# Exploring a nanobody interface with a DUF305 protein

The target is a DUF305 domain-containing protein from Sphingobacteriaceae.

Target sequence: MKITHFLILSTTLSISMTSCSNPSTKQNDVHSEMNHDSMSSNVMDTSSSHGSGTSGAMNKMMSDMHQIQMTGNVDVDFAMMMKAHHQGAVDMAKEELRSGTADQVKSMAGKIVDAQEKEIDELNNFIESHKRPQKDYDPMNKEVGFGKVMNRNMTMMMDMPKAEDGSTDQQFARMMLPHHRSAVFMAEGFVQSGKDPKLLAMSKKMIADQKAEIKELQDWLSSIGPNPNR

Starting nanobody, numbered sequentially along the chain: QVQLVESGGGSVQAGGSLRLSCAASGSVPILNIAGWYRQAPGKQRELVAAITLDGGTNYADFVKGRFTISRDNAKNTVYLQMNSLKPEDTAVYYCKAVSWTTGSNRGYYQYWGQGTQVTVSS

This is the structural model for those sequences.
């Protein structure tokens, strides 16, 4: 006779949550919520269980991109990856609009939200209309073609700057730079391999727009101090 | 707190080989991307090689097929096999990893090793 009893030990760990964060909840518009989470507010949780600020948005993006199952179609796989990548930019830009103070940076963030939410809708419409695409590349071949592009895009995220102190504006600009460089790299690779004329046109516009935004972000960072990556 | 610990550095003559290892210690998260950076005296730190969790690799142009990055996910360990070493490969080599979590408690974490010296004499 074997007696297996499971001791259900309810170990209540005392969690010492010392929050020194000073989240600024600013009322923007009455019915224009920029993802204001006052309804599911984190004021009850000082440990930032949802992730906070720009780093939280980046982390969500990385998780979403990592979970994407590649179909083996260049157009669809690009659209899925770029949609998740754009959502990260939108989430970071909304945090800048909520908590940022520099008018120039908030203006850049507003333009990013407007443009990239529209592109997210277009990318999503493409994905939804191509649910069983024909395979035209091997996503497991990391050495050639679009498989190499996507593999390199994922490893570029290792070059993210350290999560450092600084204003919301500074954190946004520093994180958005590598984000945009990755988007440009992915879109340039897509232009070489993609087939859908609408996605190709969108990608060429992305490259131009995001290169211009990289320059704006770099110029702003230079105007306030030395290169933060040094 | 996760600590990356490098080993396998040392001195070798030009044309020789070394194998660097980087093991995660402590309570071990999944290392979603891992890689090696190097820094020679007076120079900026530069990427040498990176590897994703599913084995995708990237190499700096100066590697030219001489180095191979690999990983053992069961041991949470990353390796750099360095062959055909040249004096210009002399540097401190740093392991770096990034990790992220899923779900409502998303985190993005970066970890650095303390470095291991590689010296290649002519």
């Amino acid at each position: 006779m074997k007696i297996t009893h499971f001791l259900i030990l309810s170990t209540t760990l005392s969690i010492s949550m010392t929050s020194c964060s000073n989240p600024s909840t600013k009322q923007n518009d009455v019915h224009s919520e920029m993802n204001h989470d006052s309804m599911s507010s984190n004021v009850m949780d000082t440990s930032s269980s949802h992730g906070s600020g720009t780093s939280g948005a980046m982390n969500k993006m990385m998780s979403d991109m990592h979970q994407i199952q590649m179909t083996g179609n260049v157009d669809v796989d690009f659209a899925m990856m770029m949609k998740a990548h754009h959502q990260g930019a939108v989430d970071m830009a909304k945090e800048e609009l909520r908590s940022g103070t520099a008018d120039q940076v908030k203006s850049m963030a507003g333009k990013i939200v407007d443009a990239q939410e529209k592109e997210i809708d277009e990318l999503n419409n493409f994905i939804e209309s191509h649910k069983r695409p024909q395979k035209d590349y091997d996503p497991m071949n990391k050495e050639v073609g679009f498989g190499k592009v996507m593999n390199r895009n994922m490893t570029m995220m290792m070059d993210m700057p350290k999560a450092e102190d600084g204003s919301t504006d500074q954190q946004f600009a520093r994180m958005m730079l590598p984000h945009h460089r990755s988007a440009v790299f992915m879109a340039e690779g897509f232009v070489q391999s993609g087939k859908d004329p609408k996605l190709l046109a969108m990608s060429k516009k992305m490259i131009a727009d995001q290169k211009a935004e990289i320059k704006e972000l770099q110029d702003w960072l230079s105007s306030i101090g030395p290169n933060p990556n040094r | 707190q996760v600590q990356l610990v490098e080993s396998g550095g040392g001195s070798v003559q030009a044309g020789g080989s070394l194998r660097l290892s980087c093991a995660a210690s402590g309570s071990v998260p999944i290392l979603n991307i891992a890689g090696w950076y190097r820094q020679a005296p007076g120079k900026q730190r530069e990427l040498v090689a990176a590897i994703t969790l599913d084995g995708g690799t990237n190499y700096a142009d100066f590697v030219k097929g001489r180095f191979t990055i690999s990983r053992d996910n069961a041991k949470n360990t990353v390796y750099l096999q360095m062959n055909s070493l040249k004096p210009e490969d002399t540097a401190v080599y740093y392991c770096k990893a990034v990790s992220w979590t899923t779900g409502s408690n998303r985190g993005y974490y970066q970890y650095w090793g303390q470095g291991t010296q590689v010296t290649v004499s002519s």

Every structure and outcome here is a computed prediction, not a laboratory measurement.

## CDR2 and the middle of CDR3

Say we change the binder's Gly56, which grazes target Lys142 and Asn151, to Leu: does predicted binding gain or lose? No real change is predicted, so the starting design remains the current lead. Leucine packs against Lys142, but the pose shifts and trades hydrogen bonds elsewhere, perhaps cancelling any benefit.

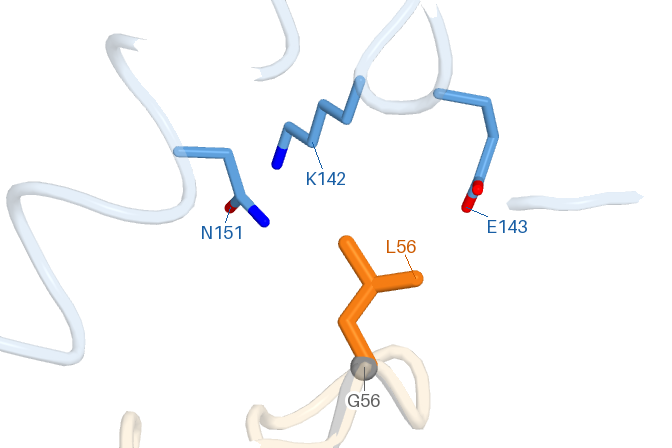
Gly56 to Leu near target Lys142, Glu143 and Asn151, with the old side chain gray, the new one orange and target residues blue. Here and below, any dashes link polar atoms that lie close in one sampled model; the discussion ignores those that don't recur across predictions.

Does Ser104 to Pro, at a CDR3 position without steady target contact, make modelled binding tighter or looser? Neither, by prediction, and the lead stands. The pose shifts, but proline finds no lasting partner either.

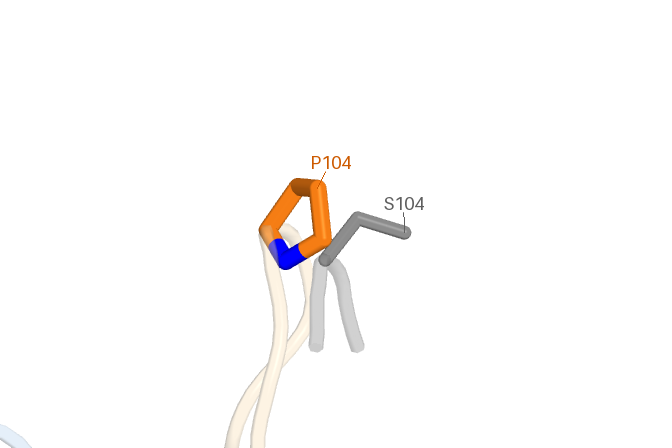
Ser104 to Pro, with no target residue close enough to draw.

Would Asn58 to His with Arg106 to Pro destabilise the modelled complex? Binder Asn58 packs against target Arg152 and Thr155, hydrogen bonding to the latter. Binder Arg106 forms a salt bridge with target Asp64 but sits near the positive Lys60.

No, the complex is predicted to be more stable, and this variant becomes the current lead. In a different pose, His58 keeps both packing partners and hydrogen bonds to Arg152, while Pro106 brushes target Ser63. Removing charge repulsion or stiffening the loop may help, but neither substitution can take sole credit.

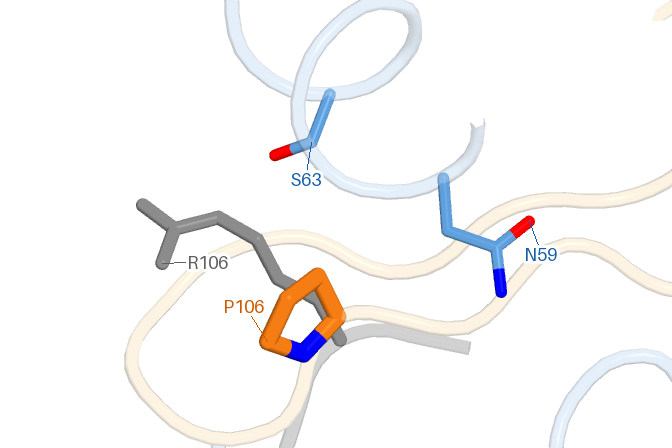
Arg106 to Pro beside target Asn59 and Ser63.

## CDR1 and the CDR3 loop

What is the verdict on Ile33 to Val with Gly35 to His? Binder Ile33 rests against target Met158, which Gly35 only skims. Predicted binding is far looser, with no reliable pose, and both are discarded. Valine may leave a gap beside the methionine, or histidine may crowd it.

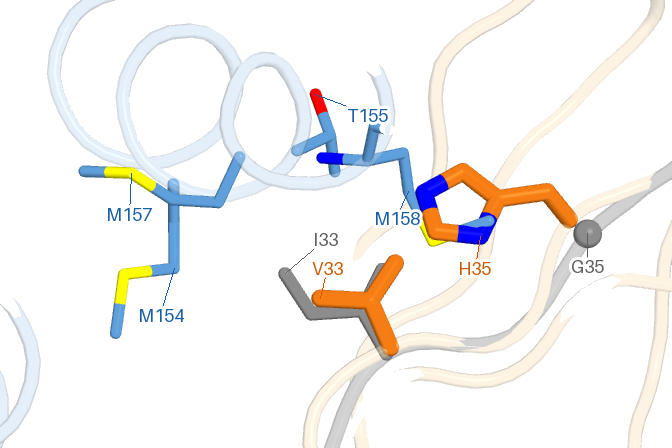
Ile33 to Val and Gly35 to His, overlaid on the earlier pose beside target Met154, Thr155, Met157 and Met158.

Is Gly107 to Tyr, where the binder has no steady target contact, expected to strengthen binding? No, it is predicted to weaken it, so glycine stays. The pose shifts and tyrosine gains no lasting contact. The contacts offer no explanation, though the loop may need glycine's flexibility.

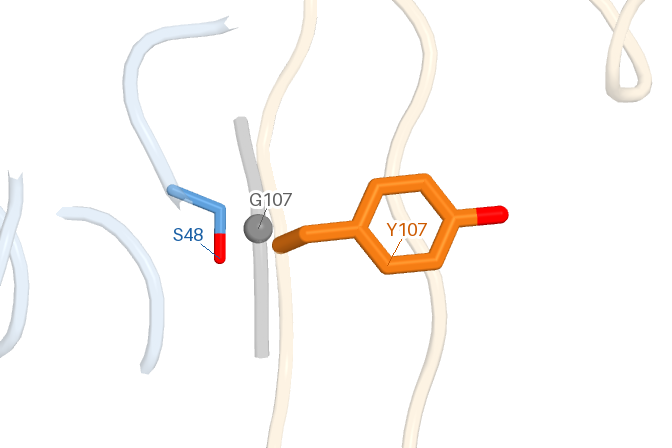
Gly107 to Tyr near target Ser48.

Is the binder predicted to be better or worse with Thr101, which lightly touches target Ser63, changed to Asn? Better, by prediction, and this becomes the current lead. Asn101 makes a backbone hydrogen bond to target Asn59. As the pose shifts, binder Trp100 gains packing against target Asn59 and Met62, and binder Pro106 against Gly51, while binder Thr102 leaves Gln67. The gain plausibly comes from a better seated loop.

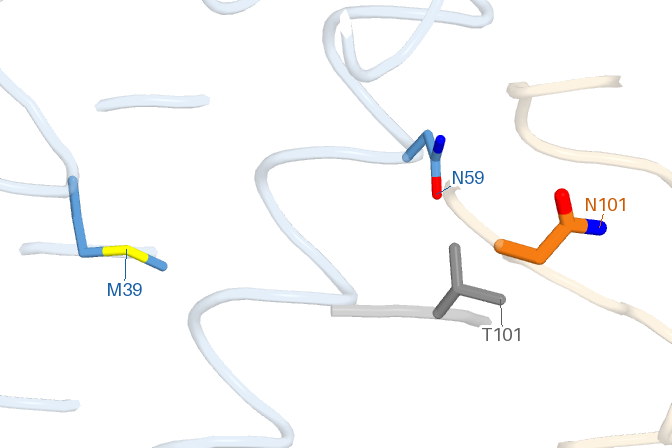
Thr101 to Asn with target Met39 and Asn59.

## Around the target's methionines

Say we combine Gly56 to Glu with Lys96 to Ser: gain or loss? Binder Gly56 skims target Lys142, Asn151 and Thr155. Binder Lys96 packs against target Met158 and hydrogen bonds to the backbone of Met158 and Met160.

A large loss is predicted, with no dependable pose, and the lead stands. Serine is probably too short to reach those backbone oxygens, although the glutamate may contribute too.

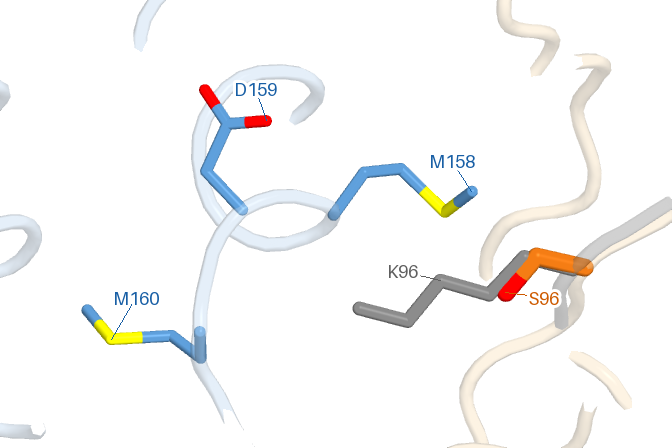
Lys96 to Ser, overlaid on the earlier pose beside target Met158, Asp159 and Met160.

Is the Tyr108 to Ser variant predicted to bind more tightly or more loosely? This binder tyrosine packs against target Ser55, Met58, Asn59, Met62 and Met160, with backbone hydrogen bonds to Ser55 and a hydrogen bond to the backbone of Met157.

Far more loosely, the prediction says, and tyrosine is kept. No convincing pose emerges. Flexible, greasy methionines mould well around an aromatic ring, and serine likely leaves that space empty.

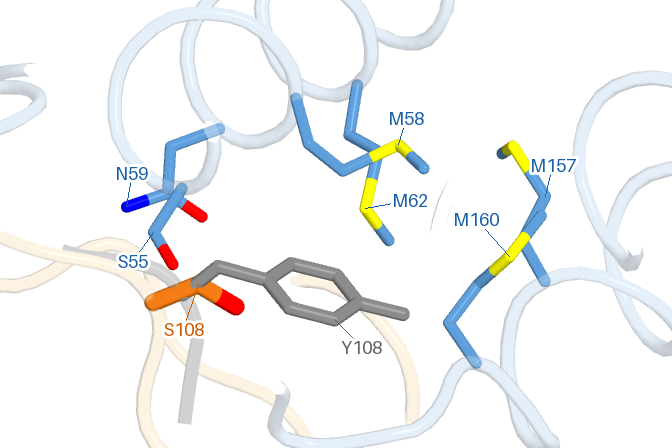
Tyr108 to Ser among target Ser55, Met58, Asn59, Met62, Met157 and Met160.

Would Asp54 to Glu with Tyr108 to Phe destabilise the modelled complex? Binder Asp54 forms a salt bridge with target Lys142, and Tyr108 holds the contacts just described.

No, greater stability is predicted, making this the current lead. The pose shifts, and Glu54 hydrogen bonds to target His66 instead. Phe108 loses the bond to Met157 but keeps the packing and a backbone bond to Ser55, and adds target Met175. The ring seems to matter more than the hydroxyl, though either substitution could drive the gain.

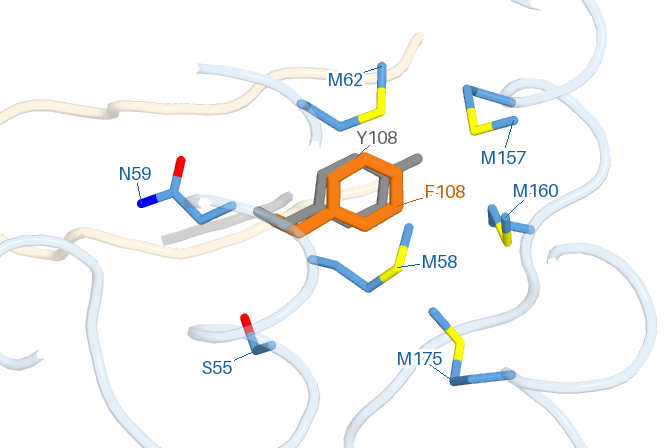
Tyr108 to Phe among target Ser55, Met58, Asn59, Met62, Met157, Met160 and Met175.

What is the verdict on Trp100 to Phe with Phe108 to Trp? Binder Trp100 lies against target Asn59, Met62, His66 and Met154, while Phe108 fills the methionine cluster.

Predicted binding is far looser, and both are dropped. In a different pose, Phe100 retains only Met62 and His66, and Trp108 only Asn59 and Met62. Each site may prefer its own ring size, but the pair cannot show which matters more.

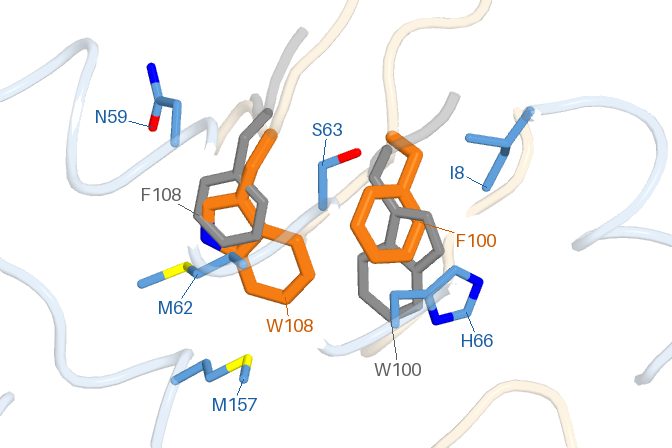
Trp100 to Phe and Phe108 to Trp with target Ile8, Asn59, Met62, Ser63, His66 and Met157.

## CDR3's supports and the CDR2 face

Is Ala97 to Leu, at a binder position lacking steady target contact, expected to strengthen binding? No, binding is predicted to be much weaker, so alanine stays. Leucine makes no lasting contact either. In the shifted pose, binder Gln110 loses its hydrogen bond to the target's Lys162 backbone, while binder Thr102 meets His50. Extra bulk may disturb the base of CDR3.

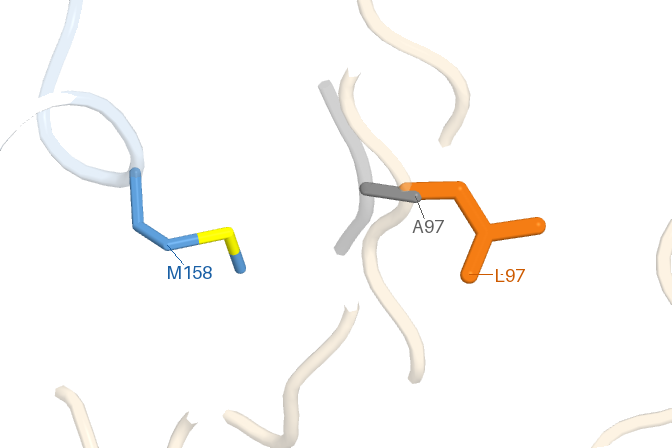
Ala97 to Leu near target Met158.

Is Thr57 to Val better, worse or equivalent, given this binder residue's backbone hydrogen bond to target Asn151? Equivalent, by prediction, and the lead is unchanged. The bond survives a shift in pose, presumably because it needs no side-chain hydroxyl. Binder Gln110 trades its Lys162 bond for packing against target Met160.

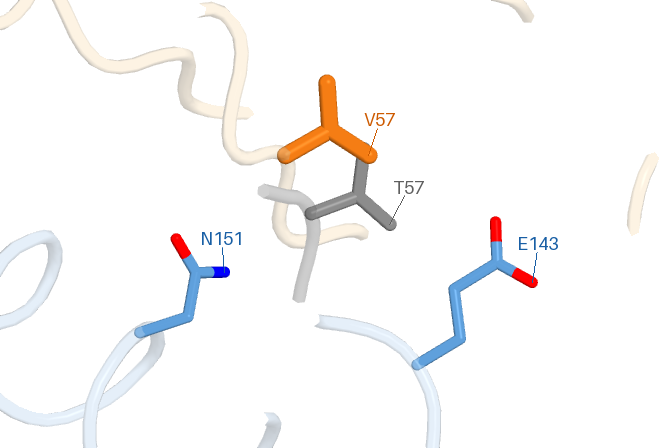
Thr57 to Val beside target Glu143 and Asn151.

Say we pair Gly103 to Trp with Tyr109 to Leu, at binder positions without steady target contact: gain or loss? A loss is predicted, and neither is kept. The new side chains find no partners, and the shifted pose separates binder Pro106 from target Ser49 and breaks Gln110's bond to target Lys162. Altered loop shape is a possible cause.

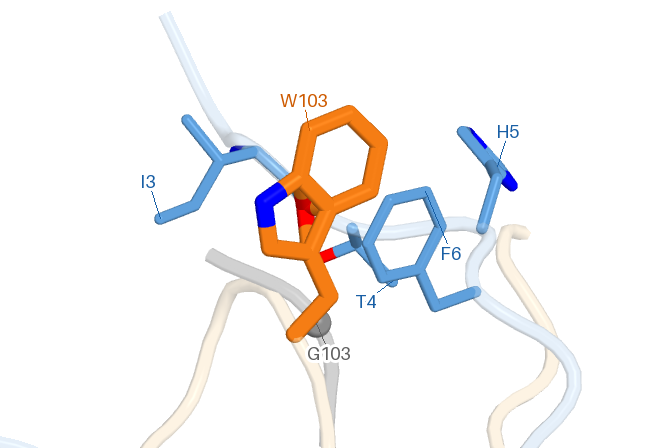
Gly103 to Trp near target Ile3, Thr4, His5 and Phe6.

Is the variant with Lys96 to Ala alone predicted to bind more tightly or more loosely? In the current lead, the binder's lysine packs against target Met158 and bonds to the Met158 and Met160 backbone. Far more loosely, by prediction, with no reliable pose, so lysine stays. This isolates the position, and suggests that its long reach and amino group anchor the interface.

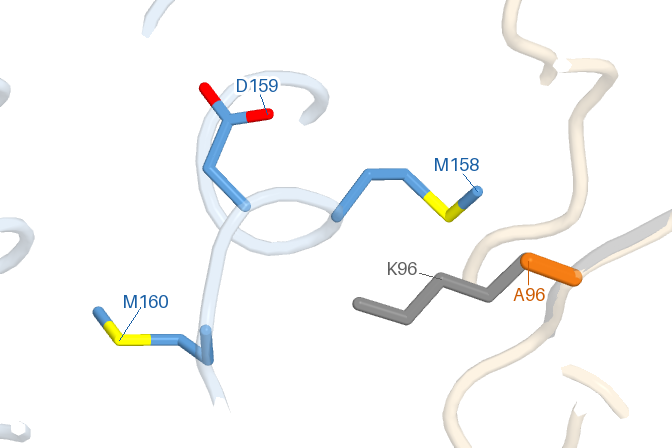
Lys96 to Ala, overlaid on the earlier pose beside target Met158, Asp159 and Met160.

Would Lys96 to Trp, putting a large ring at that same site, destabilise the modelled complex? Yes, severe destabilisation is predicted, without a credible pose, and the lead stands. Bulk apparently cannot replace a slender chain whose tip donates several hydrogen bonds.

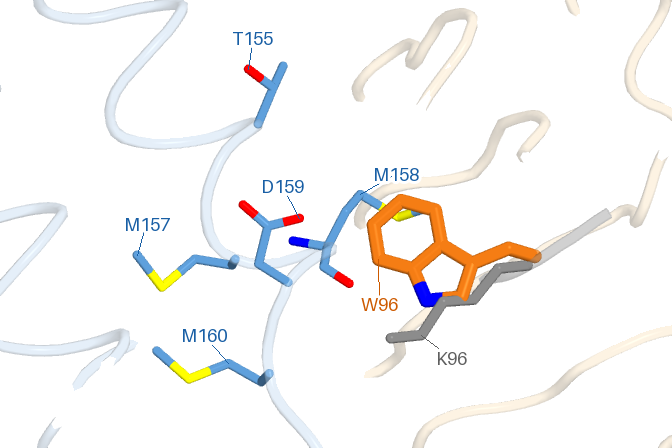
Lys96 to Trp, overlaid on the earlier pose beside target Thr155, Met157, Met158, Asp159 and Met160.

What is the verdict on Ala50 to Glu with Gly56 to Trp? Binder Ala50 packs against target Thr155, and Gly56 grazes Lys142, Asn151 and Thr155. Predicted binding is far looser, no trustworthy pose forms, and both are dropped. Glutamate may bury a charge against Thr155, or tryptophan may overfill a site that earlier tolerated leucine.

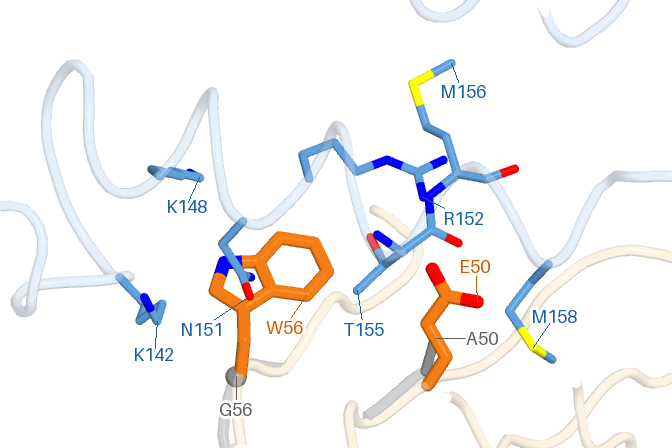
Ala50 to Glu and Gly56 to Trp, overlaid on the earlier pose beside target Lys142, Lys148, Asn151, Arg152, Thr155, Met156 and Met158.

## The whole interface

The best design carries Asp54 to Glu, Asn58 to His, Thr101 to Asn, Arg106 to Pro and Tyr108 to Phe. It is predicted to bind far better than the start, with a confidently modelled interface.

Final sequence: QVQLVESGGGSVQAGGSLRLSCAASGSVPILNIAGWYRQAPGKQRELVAAITLEGGTHYADFVKGRFTISRDNAKNTVYLQMNSLKPEDTAVYYCKAVSWNTGSNPGFYQYWGQGTQVTVSS

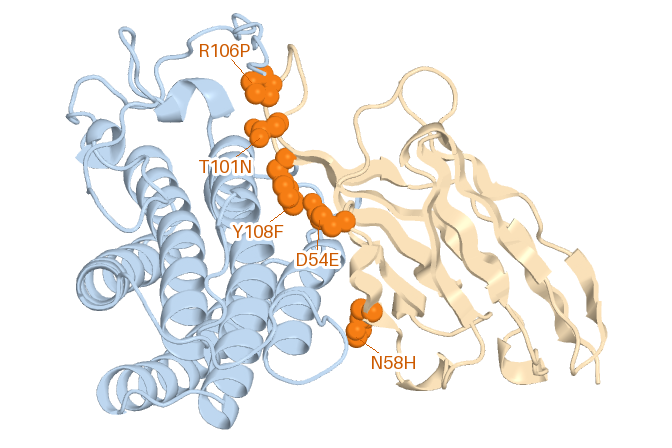
The final complex, with the target pale blue, the binder pale orange and substituted side chains as orange spheres.

The predictions favor a binder that covers the target's methionines and hydrogen bonds to the backbone beside them. Binder position 108 wants an aromatic ring of phenylalanine's size against target Met58, Met62, Met160 and Met175. Position 96 wants lysine, reaching the target's Met158 and Met160 backbone. Binder Trp100 covers target Met62, His66 and Met154, while binder Ile33 and Val98 pack against Met158.

Around this core, the predictions favor Asn101 bonding to target Asn59 and Ser63. Binder Glu54, His58 and Pro106 belong to favored pairs, though none is tested alone. Avoid replacing Lys96, stripping the ring from 108, or enlarging Ala97 or Gly107, and be wary of crowding binder positions 35 and 50. Even residues that make no steady contact with this target can matter, probably by shaping the loop that does.